The starting design is a nanobody set against a BolA family protein.

Target: MATSEELKQRIEEGLPGSSADVKGDDGHHFEAVVVAPQFEGLSRIAQHRLVYDVFEGELGGRIHALALQTKAPVRTSS

Starting nanobody: DVQLVESGGGLVQPGGSLRLSCAASESIASINRMAWYRQGPGEQRELVAVINSRGRPIYADSVKGRFTISRDNAKNMVYLLMSNLRPEDTAVYYCNRLSAEPWGQGTQVTVSS

In silico complex, binder last:
């Protein structure tokens, strides 16, 4: 059975330096907000593919649904 | 701790091609994702392409259709074949494990007449 903690761990291991906030206590529908430096310069579709590839086809099976919000880290300079 | 050494950069005319190589100090067979990044003059380092352990690539939109990432686990090599190069592809190119520190020296690619 998939859990939000497992998904968080796998995303962060699969995207080093990333931060994932995963919710989904029903074990059925998961939502993740993922901030990763790897997203810089990628389309939203490519960003989502980077996350989904961590799970390599488990989506729609063991992991029933995973909705994503992806963000590159915010940078500031004065 | 894996060391990665980039090579294959150079000066090339617009429309030209180059193949970059990344030699790893240890086996990459167990490393899931390998990536190429680039950093242009005065720009932020950006992801160019990723290849997973099964050989499936993901590309930045700016290079899709022109660049091909590949890996040879037996030789501990990652490659970036760059075709139809444009001046905006001018950058130092880095190989890494999807943003892991440390970064290597990189290899300079300059696209200019």
């Amino acid at each position: 059975m998939a859990t939000s903690e497992e998904l968080k761990q796998r995303i962060e291991e699969g995207l080093p330096g990333s931060s994932a906030d995963v919710k989904g206590d029903d074990g059925h529908h998961f939502e993740a907000v993922v901030v990763a430096p790897q997203f810089e310069g990628l389309s939203r579709i490519a960003q989502h593919r980077l996350v989904y590839d961590v799970f390599e086809g488990e989506l729609g099976g063991r992991i029933h649904a995973l909705a994503l919000q992806t963000k590159a880290p915010v940078r500031t300079s004065s | 701790d894996v060391q990665l050494v980039e090579s294959g950069g150079g000066l090339v005319q617009p429309g030209g091609s180059l193949r970059l190589s990344c030699a790893a100090s240890e086996s990459i067979a167990s490393i899931n994702r390998m990536a190429w990044y680039r950093q242009g003059p005065g720009e932020q380092r950006e992801l160019v392409a990723v290849i997973n352990s099964r050989g499936r690539p993901i590309y930045a939109d700016s290079v899709k259709g022109r660049f091909t990432i590949s890996r040879d686990n037996a030789k501990n090599m990652v490659y970036l074949l760059m075709s139809n190069l444009r001046p905006e592809d001018t950058a130092v190119y880095y190989c890494n494990r999807l943003s892991a520190e440390p970064w290597g020296q990189g290899t300079q690619v300059t696209v200019s007449s």

Numbering runs sequentially along each chain, not by an antibody scheme, and target residues are always labelled as such. Every structure and binding effect here is computed, not measured.

The binder's CDR2 lies against a target helix, V50 touching target L50 and I58 touching target R49 and L50. R54 forms a salt bridge with target E56, and R33 in CDR1 hydrogen-bonds to the target backbone. CDR3 meets target Q38, while framework residues Q44, L47 and D61 reach target R75, Q38, L42 and S43. Each design is made from the incumbent, the best so far.

## Design 1

Y59 in CDR2 only brushes target A46. After Y59→V, does the binder bind more or less avidly?

Prediction: Apparently neither, so the incumbent stays. Valine just grazes target L42, suggesting that the ring contributes little.

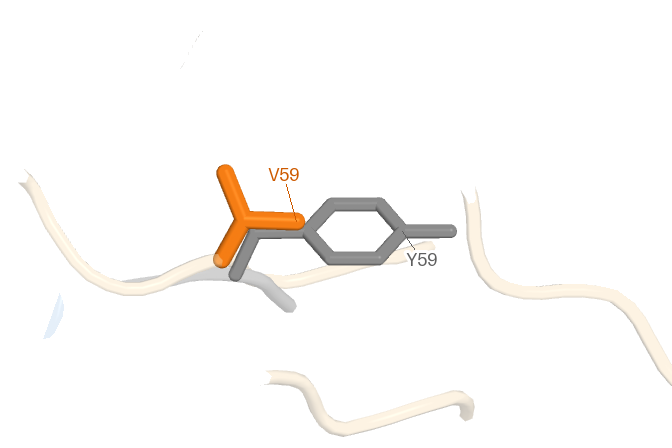
Y59→V, with no target residue near enough to draw; close-ups show old side chains gray, new ones orange and target residues blue. Each close-up shows one of several predicted models, with close polar atoms joined by dashes; the discussion ignores those that don't recur across predictions.

## Design 2

I58 rests on target R49 and L50. How should I58→W rank against the incumbent?

Prediction: Far below it. No reliable pose emerges; tryptophan is probably too bulky to sit against this helix.

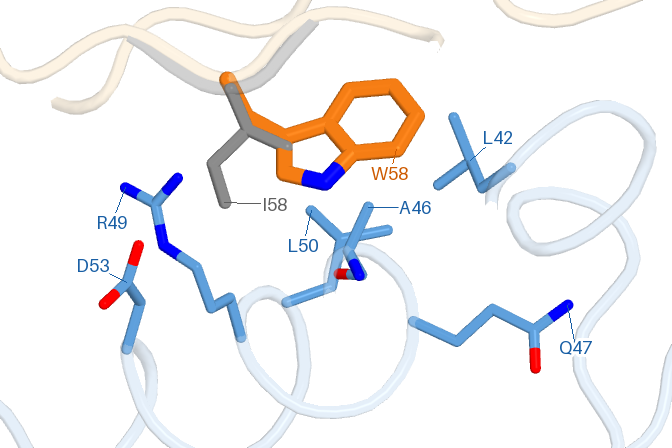
I58→W laid onto the earlier pose, near target L42, A46, R49 and L50.

## Design 3

Besides I58 on the helix, L98 in CDR3 lies against target Q38 and hydrogen-bonds to it through the backbone. Is complex formation favoured by I58→S/L98→E?

Prediction: Strongly disfavoured. The placement is uncertain. Two hydrophobic side chains turn polar, and either could be responsible.

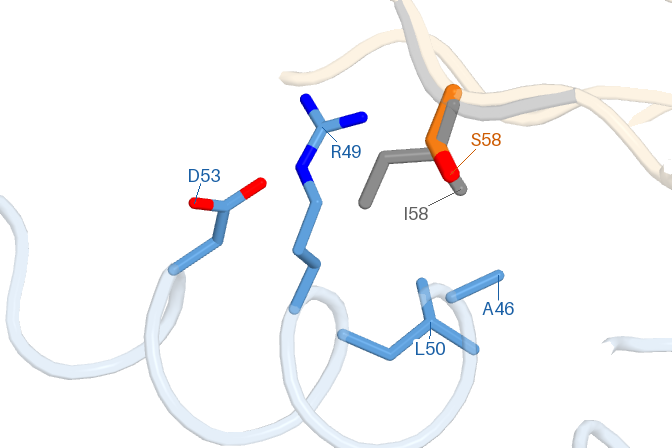
I58→S laid onto the earlier pose, near target A46, R49, L50 and D53.

## Design 4

R56 in CDR2 sits near the like charge of target R49, which I58 also touches. Before we order R56→K/I58→R, does it hurt binding?

Prediction: Yes, badly. There is no dependable pose. The pair keeps one positive charge near target R49 and adds another, plausibly causing repulsion.

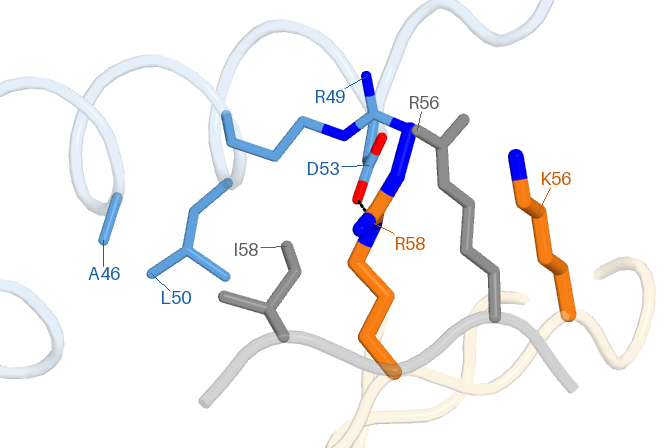
R56→K/I58→R beside target A46, R49, L50 and D53.

## Design 5

In CDR2, N52 lightly touches target E56, and Y59 target A46. After N52→R/Y59→R, is binding more or less avid?

Prediction: Less avid, it seems. With the pose unresolved, crowding by two long, charged side chains is only a guess.

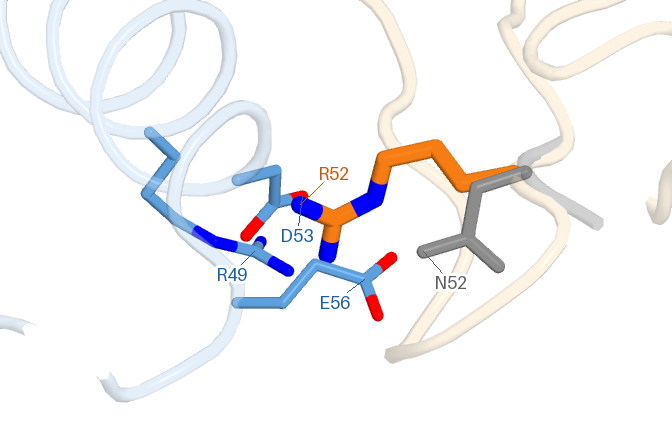
N52→R laid onto the earlier pose, near target R49, D53 and E56.

## Design 6

L98 sits against target Q38. Where should L98→W rank?

Prediction: Below the incumbent. The binder finds no convincing position, perhaps because the large ring fits poorly where leucine lies.

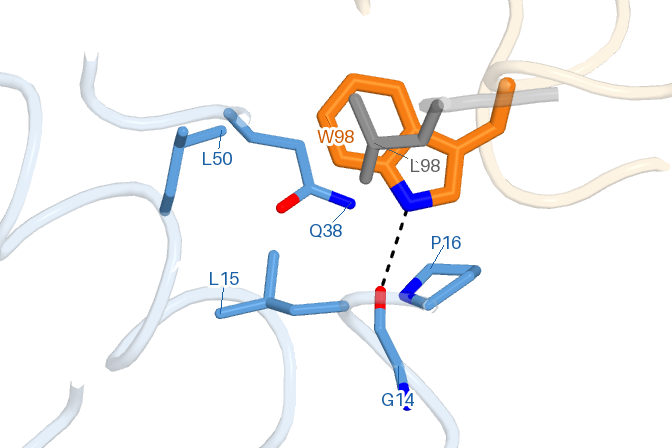
L98→W among target G14, L15, P16, Q38 and L50.

## Design 7

Y59 skims target A46, and A100 in CDR3 has no lasting contact. Does Y59→I/A100→R favour the complex?

Prediction: It does, and becomes the incumbent. R100 lies on target P16, while I59 grazes target L42. I58 and D61 now touch target L42 in place of L47, and D61 trades its hydrogen bond to target S43 for a backbone bond with target G41. Arginine's reach may help, but neither mutation is isolated.

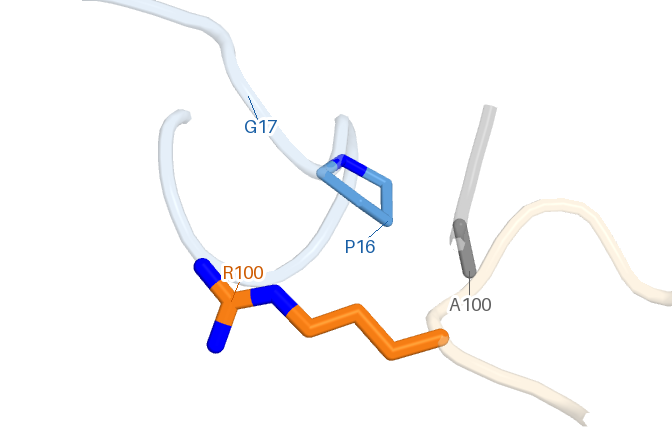
A100→R beside target P16 and G17.

## Design 8

R56 still faces target R49. Would ordering R56→S cost us binding?

Prediction: No, it is essentially neutral, and is not kept. Serine hardly meets target R49, so the like charges apparently cost little.

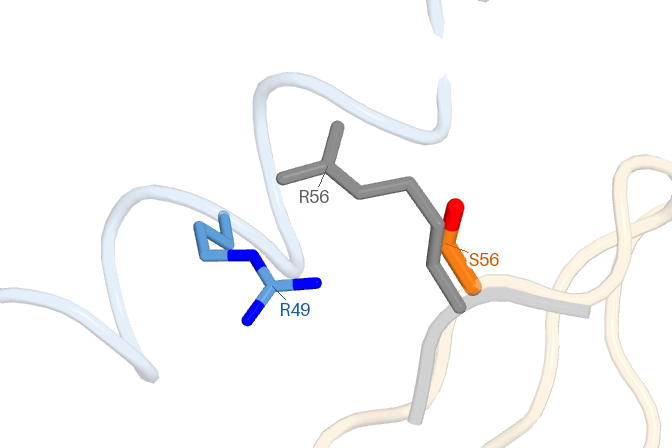
R56→S beside target R49.

## Design 9

R56 is near target R49, the backbone of P57 hydrogen-bonds to that residue, and I58 touches target L42, R49 and L50. Does R56→T/P57→R/I58→N bind more or less avidly?

Prediction: Much less avidly. No trustworthy pose appears. Losing isoleucine fits the earlier results, though removing proline could also loosen the loop.

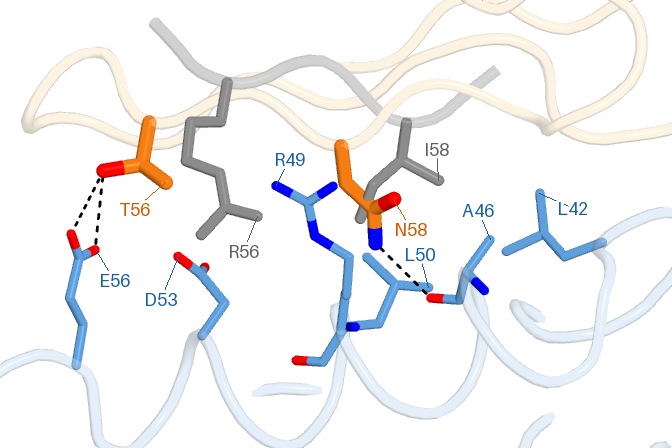
R56→T and I58→N near target L42, A46, R49, L50 and E56.

## Design 10

In this incumbent, L98 only skims target G14, L15, P16 and Q38. How should L98→D rank?

Prediction: Below the incumbent. The pose is uncertain; this largely nonpolar patch probably offers a carboxylate little compensation for shedding water.

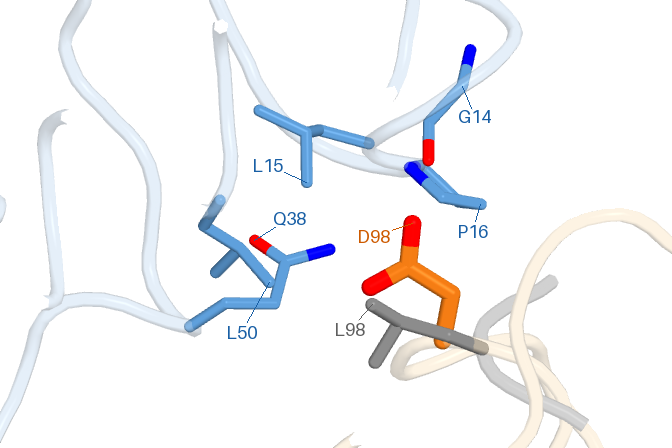
L98→D among target G14, L15, P16, Q38 and L50.

## Design 11

S30 in CDR1 has no steady contact, R33 hydrogen-bonds to the backbone of target G14 and L50, and R56 neighbours target R49. Is the complex favoured by S30→G/R33→G/R56→S?

Prediction: Favoured, and all three mutations carry forward. Neither glycine holds a contact, and S56 brushes target R49. Since R56→S alone is neutral, CDR1 may matter more. Perhaps arginine at 33 fits awkwardly despite its hydrogen bonds, but the glycines are not tested separately.

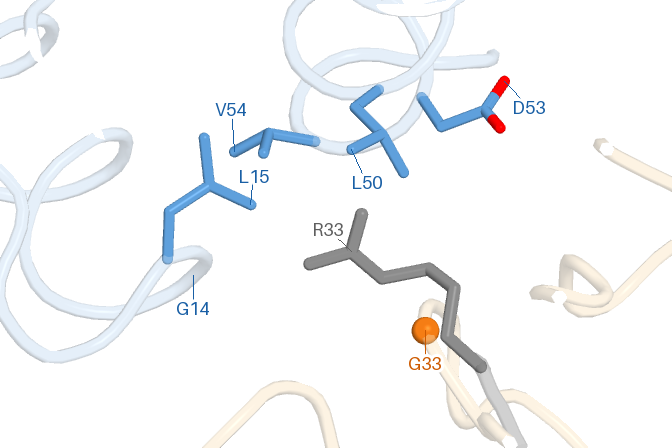
R33→G near target G14, L15, L50, D53 and V54.

## Design 12

G33 makes no lasting contact. If we order G33→M, does binding suffer?

Prediction: No, it improves, giving a new incumbent. Methionine settles on target L50, D53 and V54, and N32 gains contact with target E56. A flexible, uncharged chain likely fills the space glycine leaves against the helix.

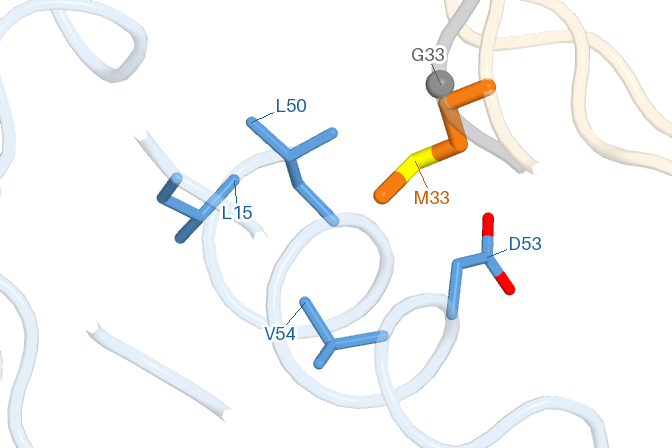
G33→M against target L15, L50, D53 and V54.

## Design 13

N32 hydrogen-bonds to the backbone of target D53 and touches target E56. R54 grazes target E56 and G57, while I58 covers target L42, A46, R49 and L50. After N32→S/R54→N/I58→N, is binding more or less avid?

Prediction: Far less avid. The binder cannot be placed reliably. Lost hydrophobic packing at 58 is a plausible cause, entangled with the other two mutations.

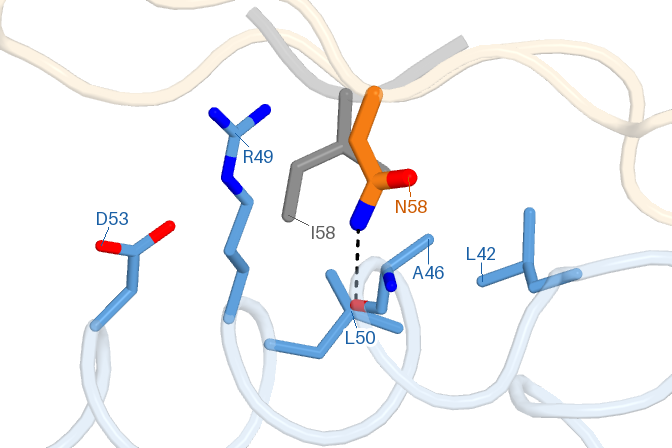
I58→N near target L42, A46, R49, L50 and D53.

## Design 14

R100 now hydrogen-bonds to the backbone of target E13 and rests on target P16. Where should R100→K rank?

Prediction: Below the incumbent. Lysine keeps the proline contact but not the hydrogen bond, and S53 loses its bond to target E56. Charge alone seems insufficient without arginine's longer reach and broad hydrogen-bonding tip.

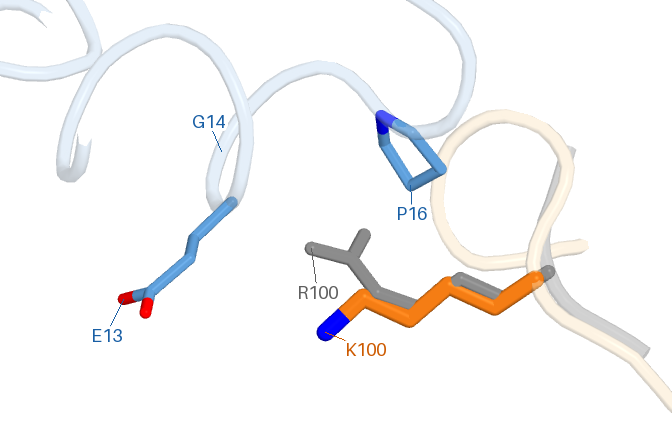
R100→K beside target E13, G14 and P16.

## Design 15

R100 engages target E13 and P16, while E101 has no steady partner. Does R100→A/E101→G favour the complex?

Prediction: It is disfavoured. Neither new residue holds the target. N32 and D61 gain hydrogen bonds, but S53 and L98 lose theirs. Removing arginine probably contributes, although glycine could also alter CDR3.

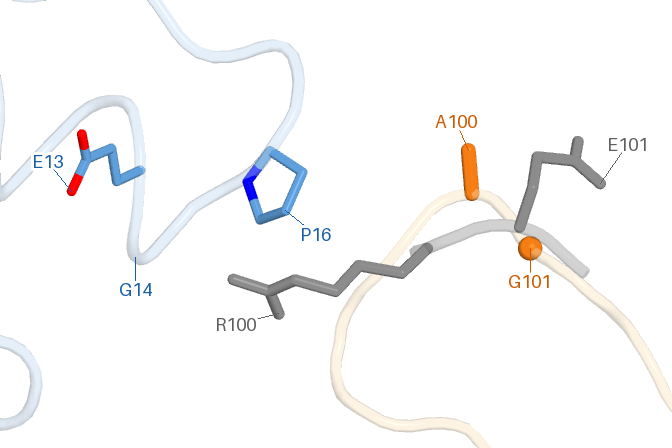
R100→A/E101→G near target E13, G14 and P16.

## Design 16

Here L98 packs against target Q38 and hydrogen-bonds to it through the backbone. Before we order L98→E, does it hurt binding?

Prediction: Yes, severely. Glutamate leaves target Q38 and merely skims target G14 and P16. Despite gains at N32 and D61, R100 slips off target P16 and N52 off target D53. As with aspartate, an acid seems unsuited to this patch.

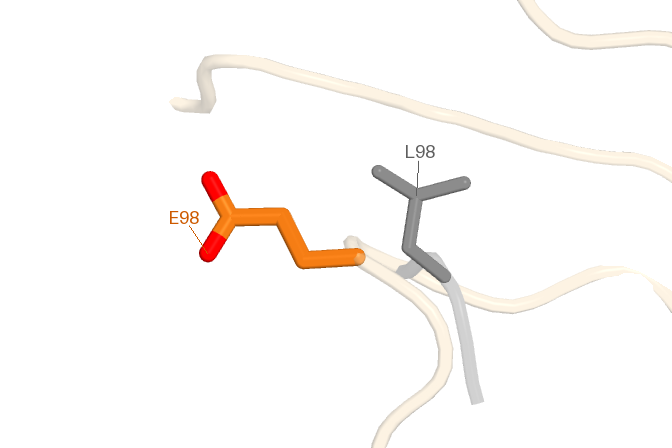
L98→E with the old binder laid onto the new pose, and no target residue near enough to draw.

## Design 17

S99 in CDR3 lightly touches target P16 and Q38. Does S99→G bind more or less avidly?

Prediction: More avidly, so it becomes the incumbent. Glycine has no steady contact, leaving the gain unexplained by the interface; it may let the loop bend more comfortably.

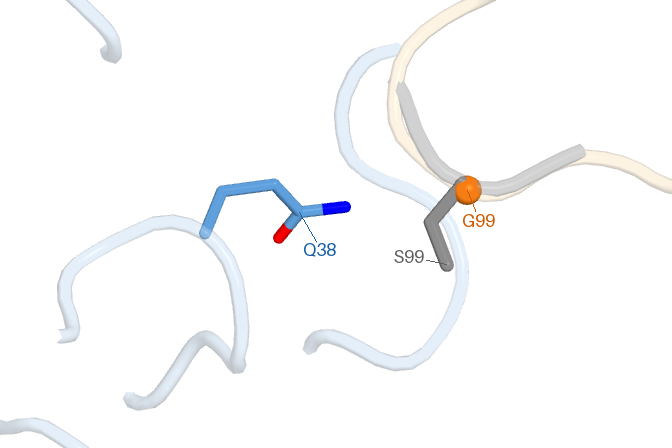
S99→G near target Q38.

## Design 18

N32 hydrogen-bonds to target E56 and the backbone of target D53, and the backbone of P57 bonds to target R49. How should N32→S/P57→K rank?

Prediction: Below the incumbent. S32 keeps the bond to target E56 but loses its packing there and the bond to target D53. K57 retains the backbone bond, and D61 gains one to target S43. Serine's shorter reach or the loss of proline's rigidity could be responsible.

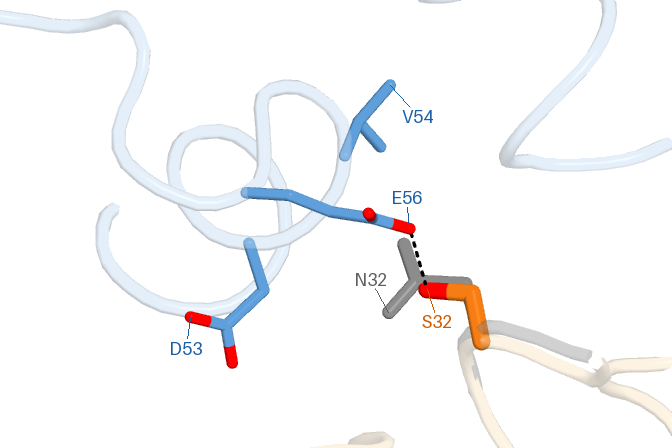
N32→S beside target D53, V54 and E56.

## What the target wants

Design 17 is best overall, carrying S30→G/R33→M/R56→S/Y59→I/S99→G/A100→R. It has a confidently modelled interface and is predicted to bind far better than the start.

Final nanobody: DVQLVESGGGLVQPGGSLRLSCAASESIAGINMMAWYRQGPGEQRELVAVINSRGSPIIADSVKGRFTISRDNAKNMVYLLMSNLRPEDTAVYYCNRLGREPWGQGTQVTVSS

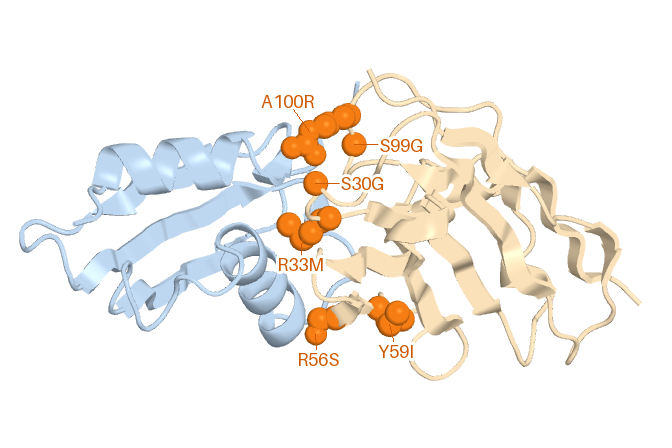
The final complex, target pale blue and binder pale orange, with side chains that differ from the start as orange spheres.

The predictions favour moderately sized hydrophobic side chains around target L50: methionine at binder position 33 and isoleucine at 58, with V50 alongside. In CDR3 they favour leucine at 98 against target Q38, glycine at 99, and arginine at 100 reaching target E13 and P16.

Around this core, N32, N52 and S53 hydrogen-bond to target D53 and E56, and framework residues Q44, L47 and D61 add contacts, though none of these is tested alone. Positions 56 and 59 tolerate smaller side chains.

The predictions argue against tryptophan at 58 or 98, acids at 98, and lysine at 100. Every design with a polar or charged residue at 58 also fares far worse, although each carries other mutations.